The binder covered a patch of a HIT domain-containing protein from Candidatus Gottesmanbacteria where an exposed β-strand lay beside a helix and the chain's C-terminal tail. Every structure and every effect on binding described here came from computation, not experiment.

Target sequence: MSRDCVFCRIVSRSEPADIVFESKSYLAFMDKYPQSAGHLQLIPKTHYHWIYELPDMGEIFSLAQKITHAIIPVLGADHIALGTFGNEVPHAHIWIVPYYSKQYQIQEGRRSESRINQRQKLYKLIFLRLAKEVFV

Starting minibinder: MDDLSPEELIEMLENKNPGYKFKLLENEDGTYTLIVARRSGDQYFYFYAPGTKDEIKEILKEFLELLEE

This is the structural model for those sequences.
Amino acid sequence: MSRDCVFCRIVSRSEPADIVFESKSYLAFMDKYPQSAGHLQLIPKTHYHWIYELPDMGEIFSLAQKITHAIIPVLGADHIALGTFGNEVPHAHIWIVPYYSKQYQIQEGRRSESRINQRQKLYKLIFLRLAKEVFV
Amino acid sequence: MDDLSPEELIEMLENKNPGYKFKLLENEDGTYTLIVARRSGDQYFYFYAPGTKDEIKEILKEFLELLEE
Repeated sequence: MSRDCVFCRIVSRSEPADIVFESKSYLAFMDKYPQSAGHLQLIPKTHYHWIYELPDMGEIFSLAQKITHAIIPVLGADHIALGTFGNEVPHAHIWIVPYYSKQYQIQEGRRSESRINQRQKLYKLIFLRLAKEVFV
Repeated sequence: MDDLSPEELIEMLENKNPGYKFKLLENEDGTYTLIVARRSGDQYFYFYAPGTKDEIKEILKEFLELLEE
């Protein structure tokens, strides 16, 4: 475990984060600087630099799929973008980024975006759905 | 249901849903963290939500409704 890695510090709780889900091997938390309402990070608890260095890359993506299916309806997302990175934070992570329809935004932008952008309300919606639907 | 404490709501949830365990932790600032644990085989899965006492009561009421469906 690297003490210089911010995600390792989140796993150890020495760095604060809005953790929504934890298993033996994985942790999910709300992104501190989200690309969109409901943007989540999913990481291995063990430090690997790149996602393809995990012992079971398929397992973390299976979990990402379950999380995605659970949150799309409750967030009203049009779709989810999944991405993985390792340059700026050298700890494998999957971004789970909800996208919202432009037509939906134009017609309901003032109501829908305001409700979804409220971090505490998003936390509750994600928690309820994950706690019911995401288990392995 | 509006009369029930978070602890009483947790008891109802656990009695009706034996695969779920709930814990309520009081944070230093007077808010709470609700922890839900679910067991699958030899592993536990944990889900977390923070809130005021009133917010936690609403979450627990919504969970009662959600798990009945």

The binder's third strand paired with the target's strand at Val20 and Glu22, while its second strand and second helix faced the target's helix around Phe127. Each design was made from, and compared with, the best so far, called the template.

Design 1 made the edit Ser40→Ile in the second strand, and the predicted outcome was a loss. Serine had only grazed the target's Val136, whereas isoleucine rested against Phe135. Hydrogen bonds also appeared elsewhere, so the contacts did not explain the decline.

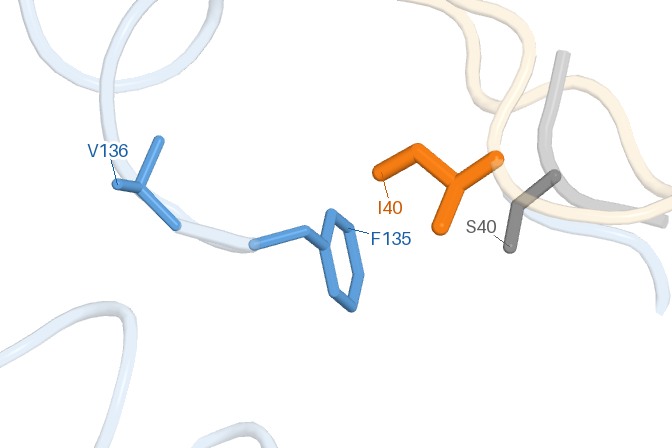
Ser40→Ile near the target's Phe135 and Val136, with the old side chain gray, the new one orange and target residues blue. Each close-up shows one of several predicted models, with close polar atoms joined by dashes; the discussion ignores those that don't recur across predictions.

Design 2, Tyr46→His in the third strand, was predicted to be a far weaker binder than the template. Both residues made the same backbone hydrogen bond with the target's Glu22, although the binder's Phe47 lost touch with Val134. Tyrosine may have supported the strand better, since it generally favors β-structure more than histidine does.

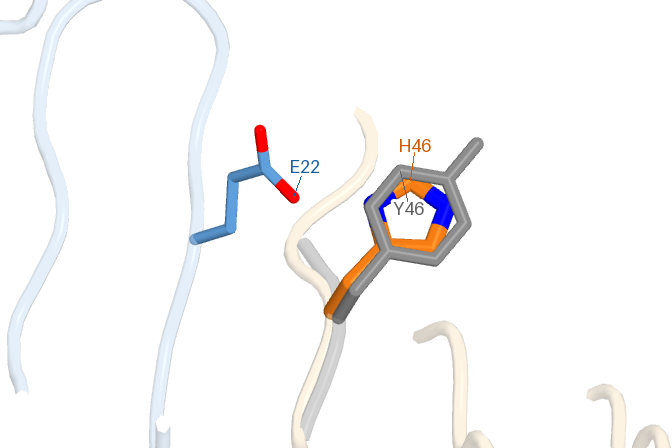
Tyr46→His beside the target's Glu22.

With Gln43→Glu, also in the third strand, design 3 was expected to bind about as before. Glutamate kept glutamine's contact with the target's Lys24 and added a hydrogen bond to its backbone, while the binder's Phe47 slipped off Val134. The starting design remained the template.

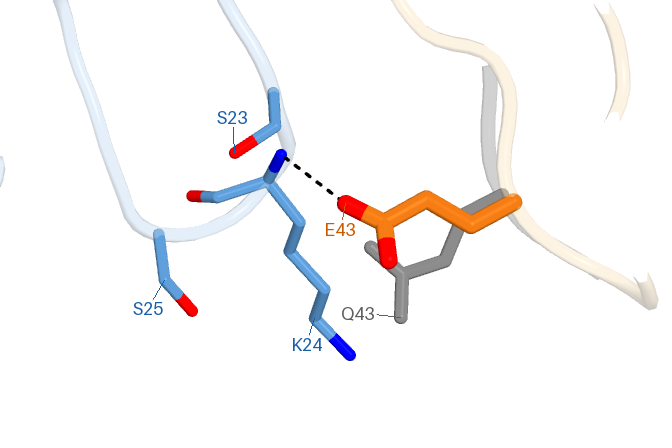
Gln43→Glu with the target's Ser23, Lys24 and Ser25.

Design 4 combined Phe45→His, Tyr48→Ile and Ala49→Phe along the third strand, and its modelled binding was far looser. In the template, Phe45 had lain against the target's Phe21, Ser23 and Val136, Tyr48 against Ile19 and Glu22, and Ala49 against Phe127. The variant could not be placed reliably on the target, and this design alone could not apportion the blame.

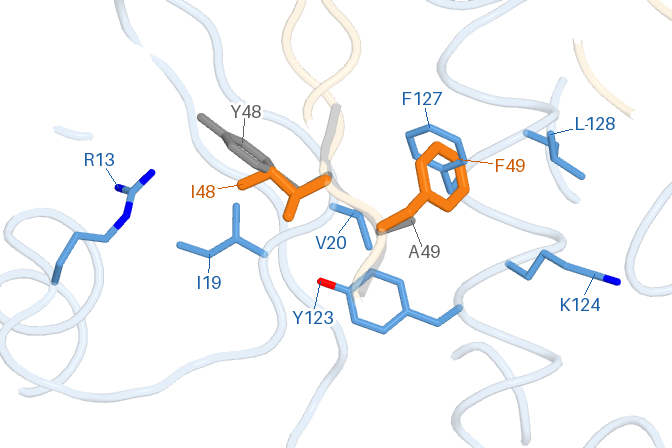
Tyr48→Ile and Ala49→Phe, laid onto the template's pose near the target's Ile19, Val20, Tyr123 and Phe127.

Design 5, carrying Val36→Ile, Ala49→Val and Ile59→Leu, showed a large loss of predicted affinity. These positions, in the second strand, third strand and second helix respectively, had all touched the target's Phe127. No dependable complex emerged. Reshaping so many side chains around one ring may have spoiled their fit, even though all remained hydrophobic.

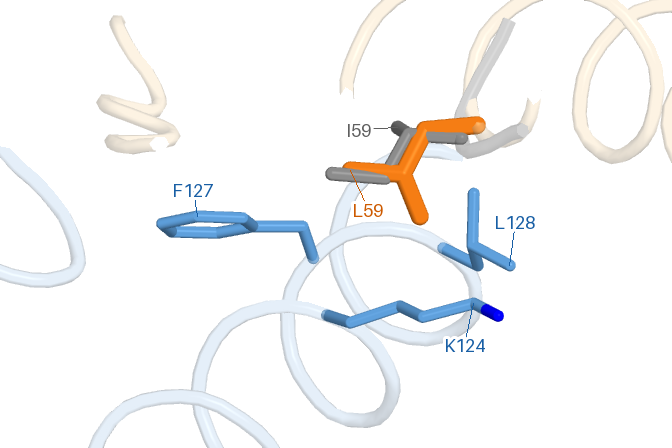
Ile59→Leu near the target's Lys124, Phe127 and Leu128.

For design 6, with Arg38→Met in the second strand and Leu66→Phe and Leu67→Phe in the second helix, the computed outcome was a heavy loss. Arginine had hydrogen-bonded to the backbone of the target's Ala131 and Lys132, whereas methionine merely leaned on Ala131 and Phe135. Phe66 still met Leu128 and Lys132 but lacked the leucine's backbone hydrogen bond, and Phe67 lost steady contact with Lys132. The missing polar bonds were a plausible cause, though no edit was isolated.

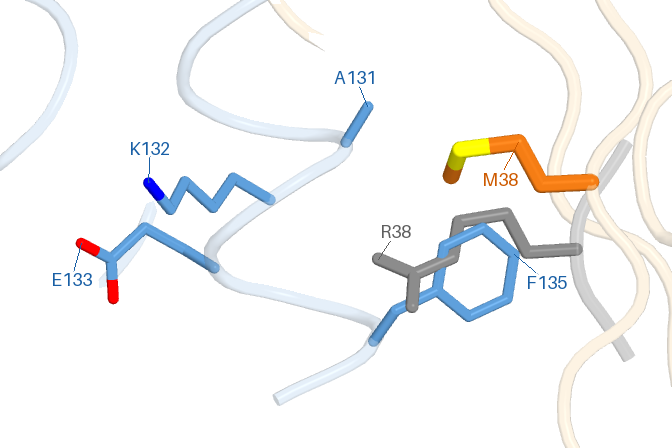
Arg38→Met with the target's Ala131, Lys132, Glu133 and Phe135.

Design 7 brought together Gln43→Arg, Pro50→Gly and Glu69→Ala, and was predicted to be the stronger binder. Arg43 exchanged glutamine's contact with the target's Lys24 for a salt bridge to the target's Glu59. At the far end of the third strand, Gly50 kept proline's backbone hydrogen bond to Gln120 but gave up its packing against Tyr123. The binder's terminal residue 69 had scarcely reached Lys132 and now made no lasting contact. Elsewhere, the binder's Tyr48 gained a hydrogen bond to Arg13 and its Glu55 met Gln120. No single edit could be credited, and all three passed into the new template.

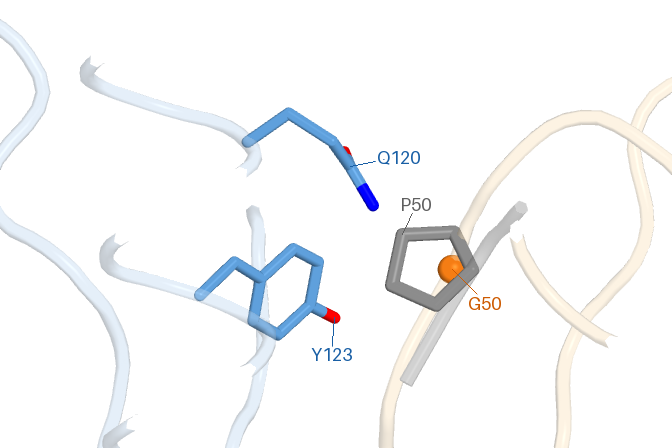
Pro50→Gly beside the target's Gln120 and Tyr123.

With Arg38→Lys, design 8 was expected to bind about as readily as the template, which was retained. Lysine preserved the hydrogen bonds to the backbone of the target's Ala131 and Lys132, added one to Val134 and touched Phe135. Either long, positive side chain apparently suited this site, where a helix ended and left carbonyl oxygens exposed.

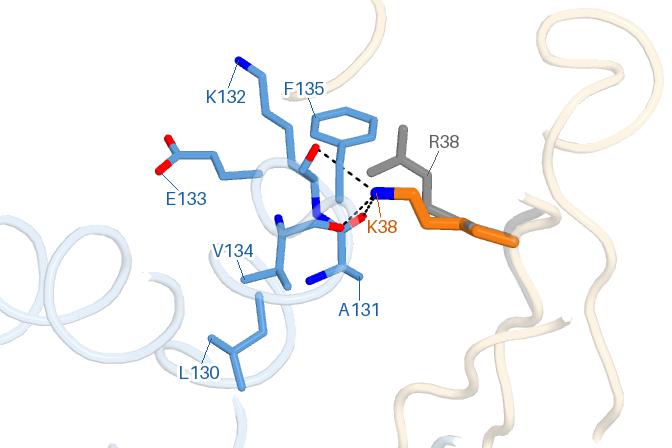
Arg38→Lys among the target's residues Leu130 to Phe135.

Design 9 made Tyr48→Ile alone, and its modelled binding was looser. Tyrosine had hydrogen-bonded to the target's Arg13 and Glu22, packed against Ile19 and Val20, and paired with the Val20 backbone. Isoleucine kept only a backbone hydrogen bond, now to Tyr123, and the binder shifted on the target. The ring and its hydroxyl had probably helped hold the paired strands in place.

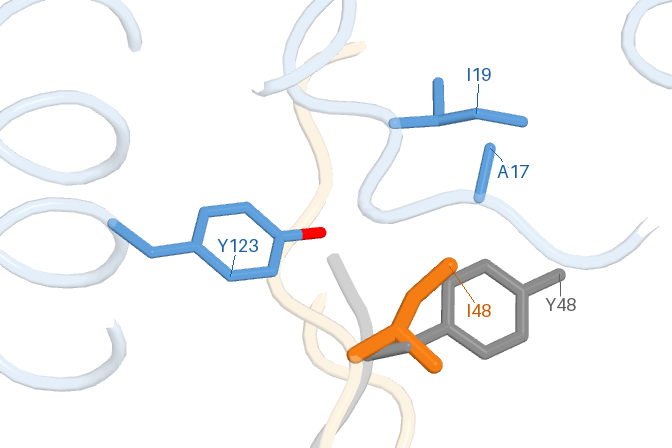
Tyr48→Ile near the target's Ala17, Ile19 and Tyr123, with the template laid onto the new pose.

Design 10, with Leu34→Tyr in the second strand and Glu55→Thr and Glu62→Met in the second helix, suffered a steep drop in predicted affinity. Leu34 had touched the target's Phe127, Glu55 had touched Gln120, and Glu62 had lain against Leu128 and formed a salt bridge with Lys124. The variant's position was uncertain. Methionine could not replace that charge pair, but the other edits might have mattered as much.

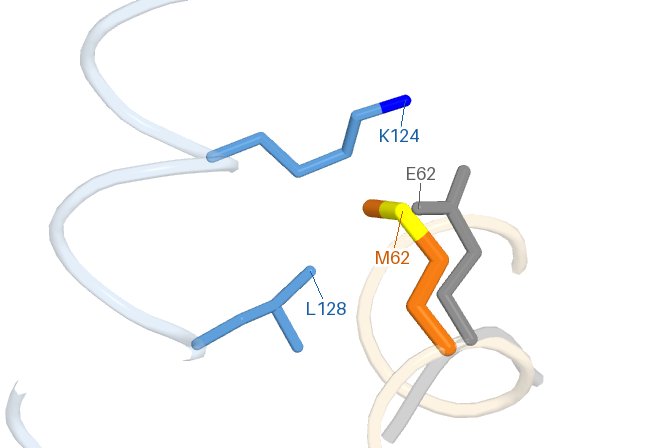
Glu62→Met, laid onto the template's pose beside the target's Lys124 and Leu128.

For Phe47→Thr, design 11, the predicted outcome was a severe loss. From the middle of the third strand, phenylalanine had filled a hydrophobic pocket lined by the target's Phe21, Phe127, Leu130, Ala131 and Val134. No trustworthy complex was obtained with threonine, which was presumably too short and polar to fill it.

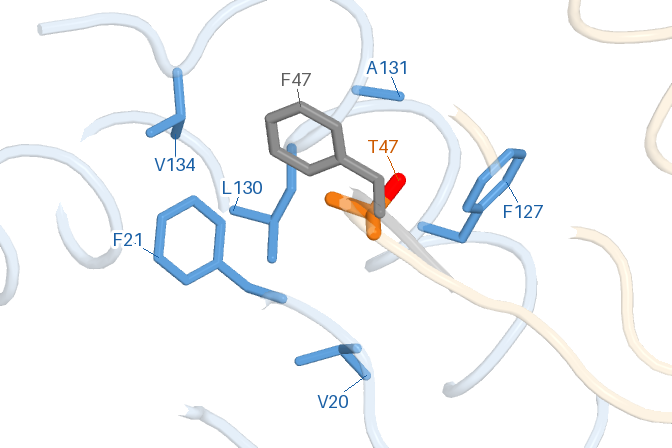
Phe47→Thr, laid onto the template's pose among the target's Phe21, Phe127, Leu130, Ala131 and Val134.

Design 12, Ala49→Phe alone, was computed to bind more strongly and became the template. Alanine had reached only the target's Phe127, whereas phenylalanine also spread over Tyr123 and Lys124, and the binder's Gly50 and Glu55 gained hydrogen bonds to Tyr123 and Gln120 respectively. The ring probably buried helix surface that a methyl group had left uncovered. The same edit had appeared in design 4, where its companions likely masked the benefit.

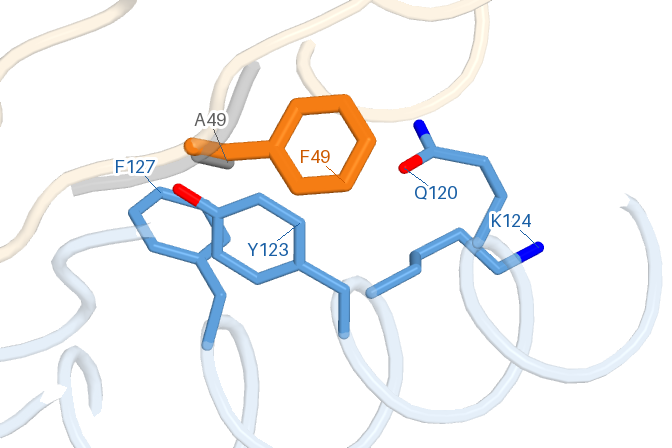
Ala49→Phe with the target's Gln120, Tyr123, Lys124 and Phe127.

With Phe45→His alone, design 13 was expected to bind far less readily. Phenylalanine had nestled against the target's Phe21, Ser23 and Phe135, and the histidine variant found no convincing placement. A smaller, polar ring seemed a poor match for this largely hydrophobic corner, consistent with design 4.

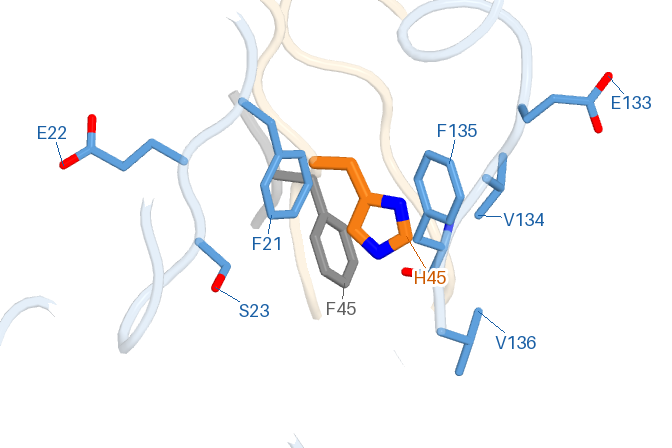
Phe45→His, laid onto the template's pose near the target's Phe21, Ser23, Phe135 and Val136.

Design 14 repeated Tyr48→Ile on the current template, and its modelled binding was far looser. Tyrosine had again been bonded to the target's Arg13 and Glu22 and packed along Ile19 and Val20. This time the variant had no reliable arrangement at all, so Phe49 evidently could not compensate for the missing tyrosine.

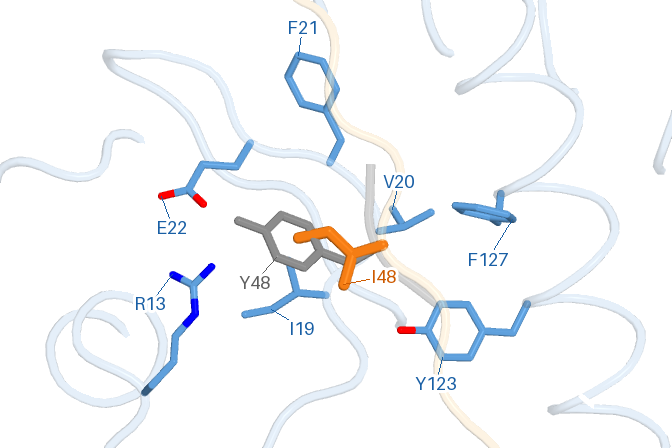
Tyr48→Ile, laid onto the template's pose near the target's Arg13, Ile19, Val20 and Glu22.

Design 15, Phe47→Tyr, showed a large loss of predicted affinity. Phenylalanine had been enclosed by the target's Phe21, Phe127, Leu130, Ala131 and Phe135, and the variant could not be positioned with confidence. The added hydroxyl may have lacked room or a hydrogen-bonding partner. Together with threonine, it suggested a pocket selective for both size and nonpolar character.

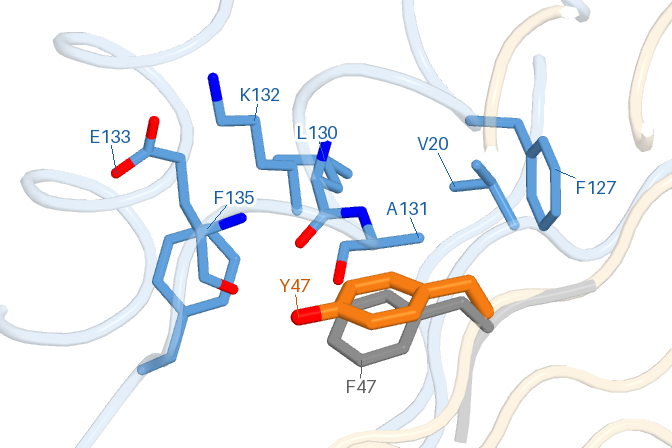
Phe47→Tyr, laid onto the template's pose near the target's Phe127, Leu130, Ala131 and Phe135.

For Ile59→Ala in the binder's second helix, design 16, the predicted outcome was a gain, and the edit was kept. Isoleucine had touched the target's Lys124 and Phe127, while alanine touched only Lys124. The binder's Phe63 also left Phe127, but its Phe45 regained Val136 and its Phe47 traded Phe135 for Val134. Because Phe49 now occupied the same stretch of target helix, the smaller residue may have relieved crowding.

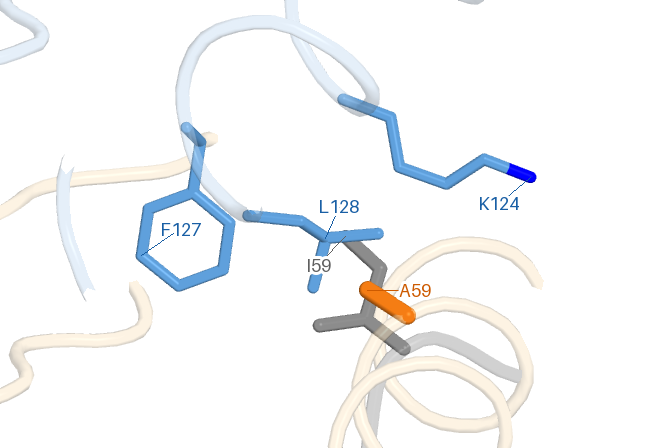
Ile59→Ala with the target's Lys124, Phe127 and Leu128.

Design 16 was the best overall, with a confidently modelled interface and far better predicted binding than the start. It carried Gln43→Arg, Ala49→Phe, Pro50→Gly, Ile59→Ala and Glu69→Ala.

Final sequence: MDDLSPEELIEMLENKNPGYKFKLLENEDGTYTLIVARRSGDRYFYFYFGGTKDEIKEALKEFLELLEA

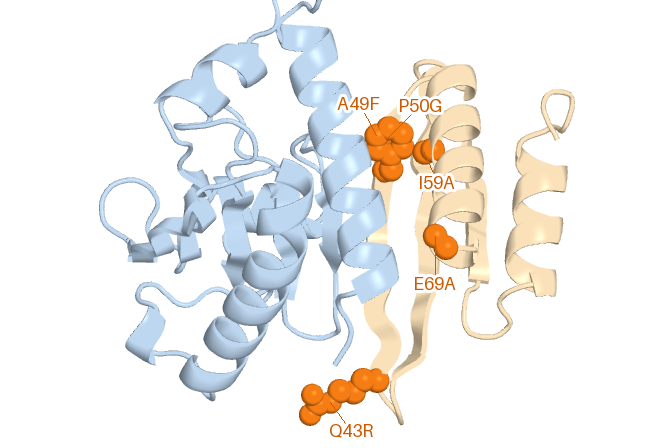
The final complex, with the target pale blue, the binder pale orange and side chains that differ from the start as orange spheres.

Against this target, the predictions favored a binder strand paired with the target's Val20 and Glu22 and rich in aromatic side chains. On the binder, that meant phenylalanine at 45 against the target's Phe21 and tail, at 47 in the hydrophobic pocket, and at 49 across Tyr123, Lys124 and Phe127. Tyrosine was preferred at 46, and at 48, where it bonded to the target's Arg13 and Glu22. Arginine or lysine served at 38, at the end of the target's helix, and a small residue suited 59 once Phe49 was present. The binder's Arg43, Gly50 and Glu62 belonged to the best design, but their individual value was not established.

The predictions disfavored histidine at 45 or 46, threonine or tyrosine at 47, isoleucine at 40 or 48, and the tested combinations that rebuilt the packing around the target's Phe127 or removed the polar bonds to its helix. Extra contacts did not reliably improve predicted binding, and the fit of each side chain appeared to matter more.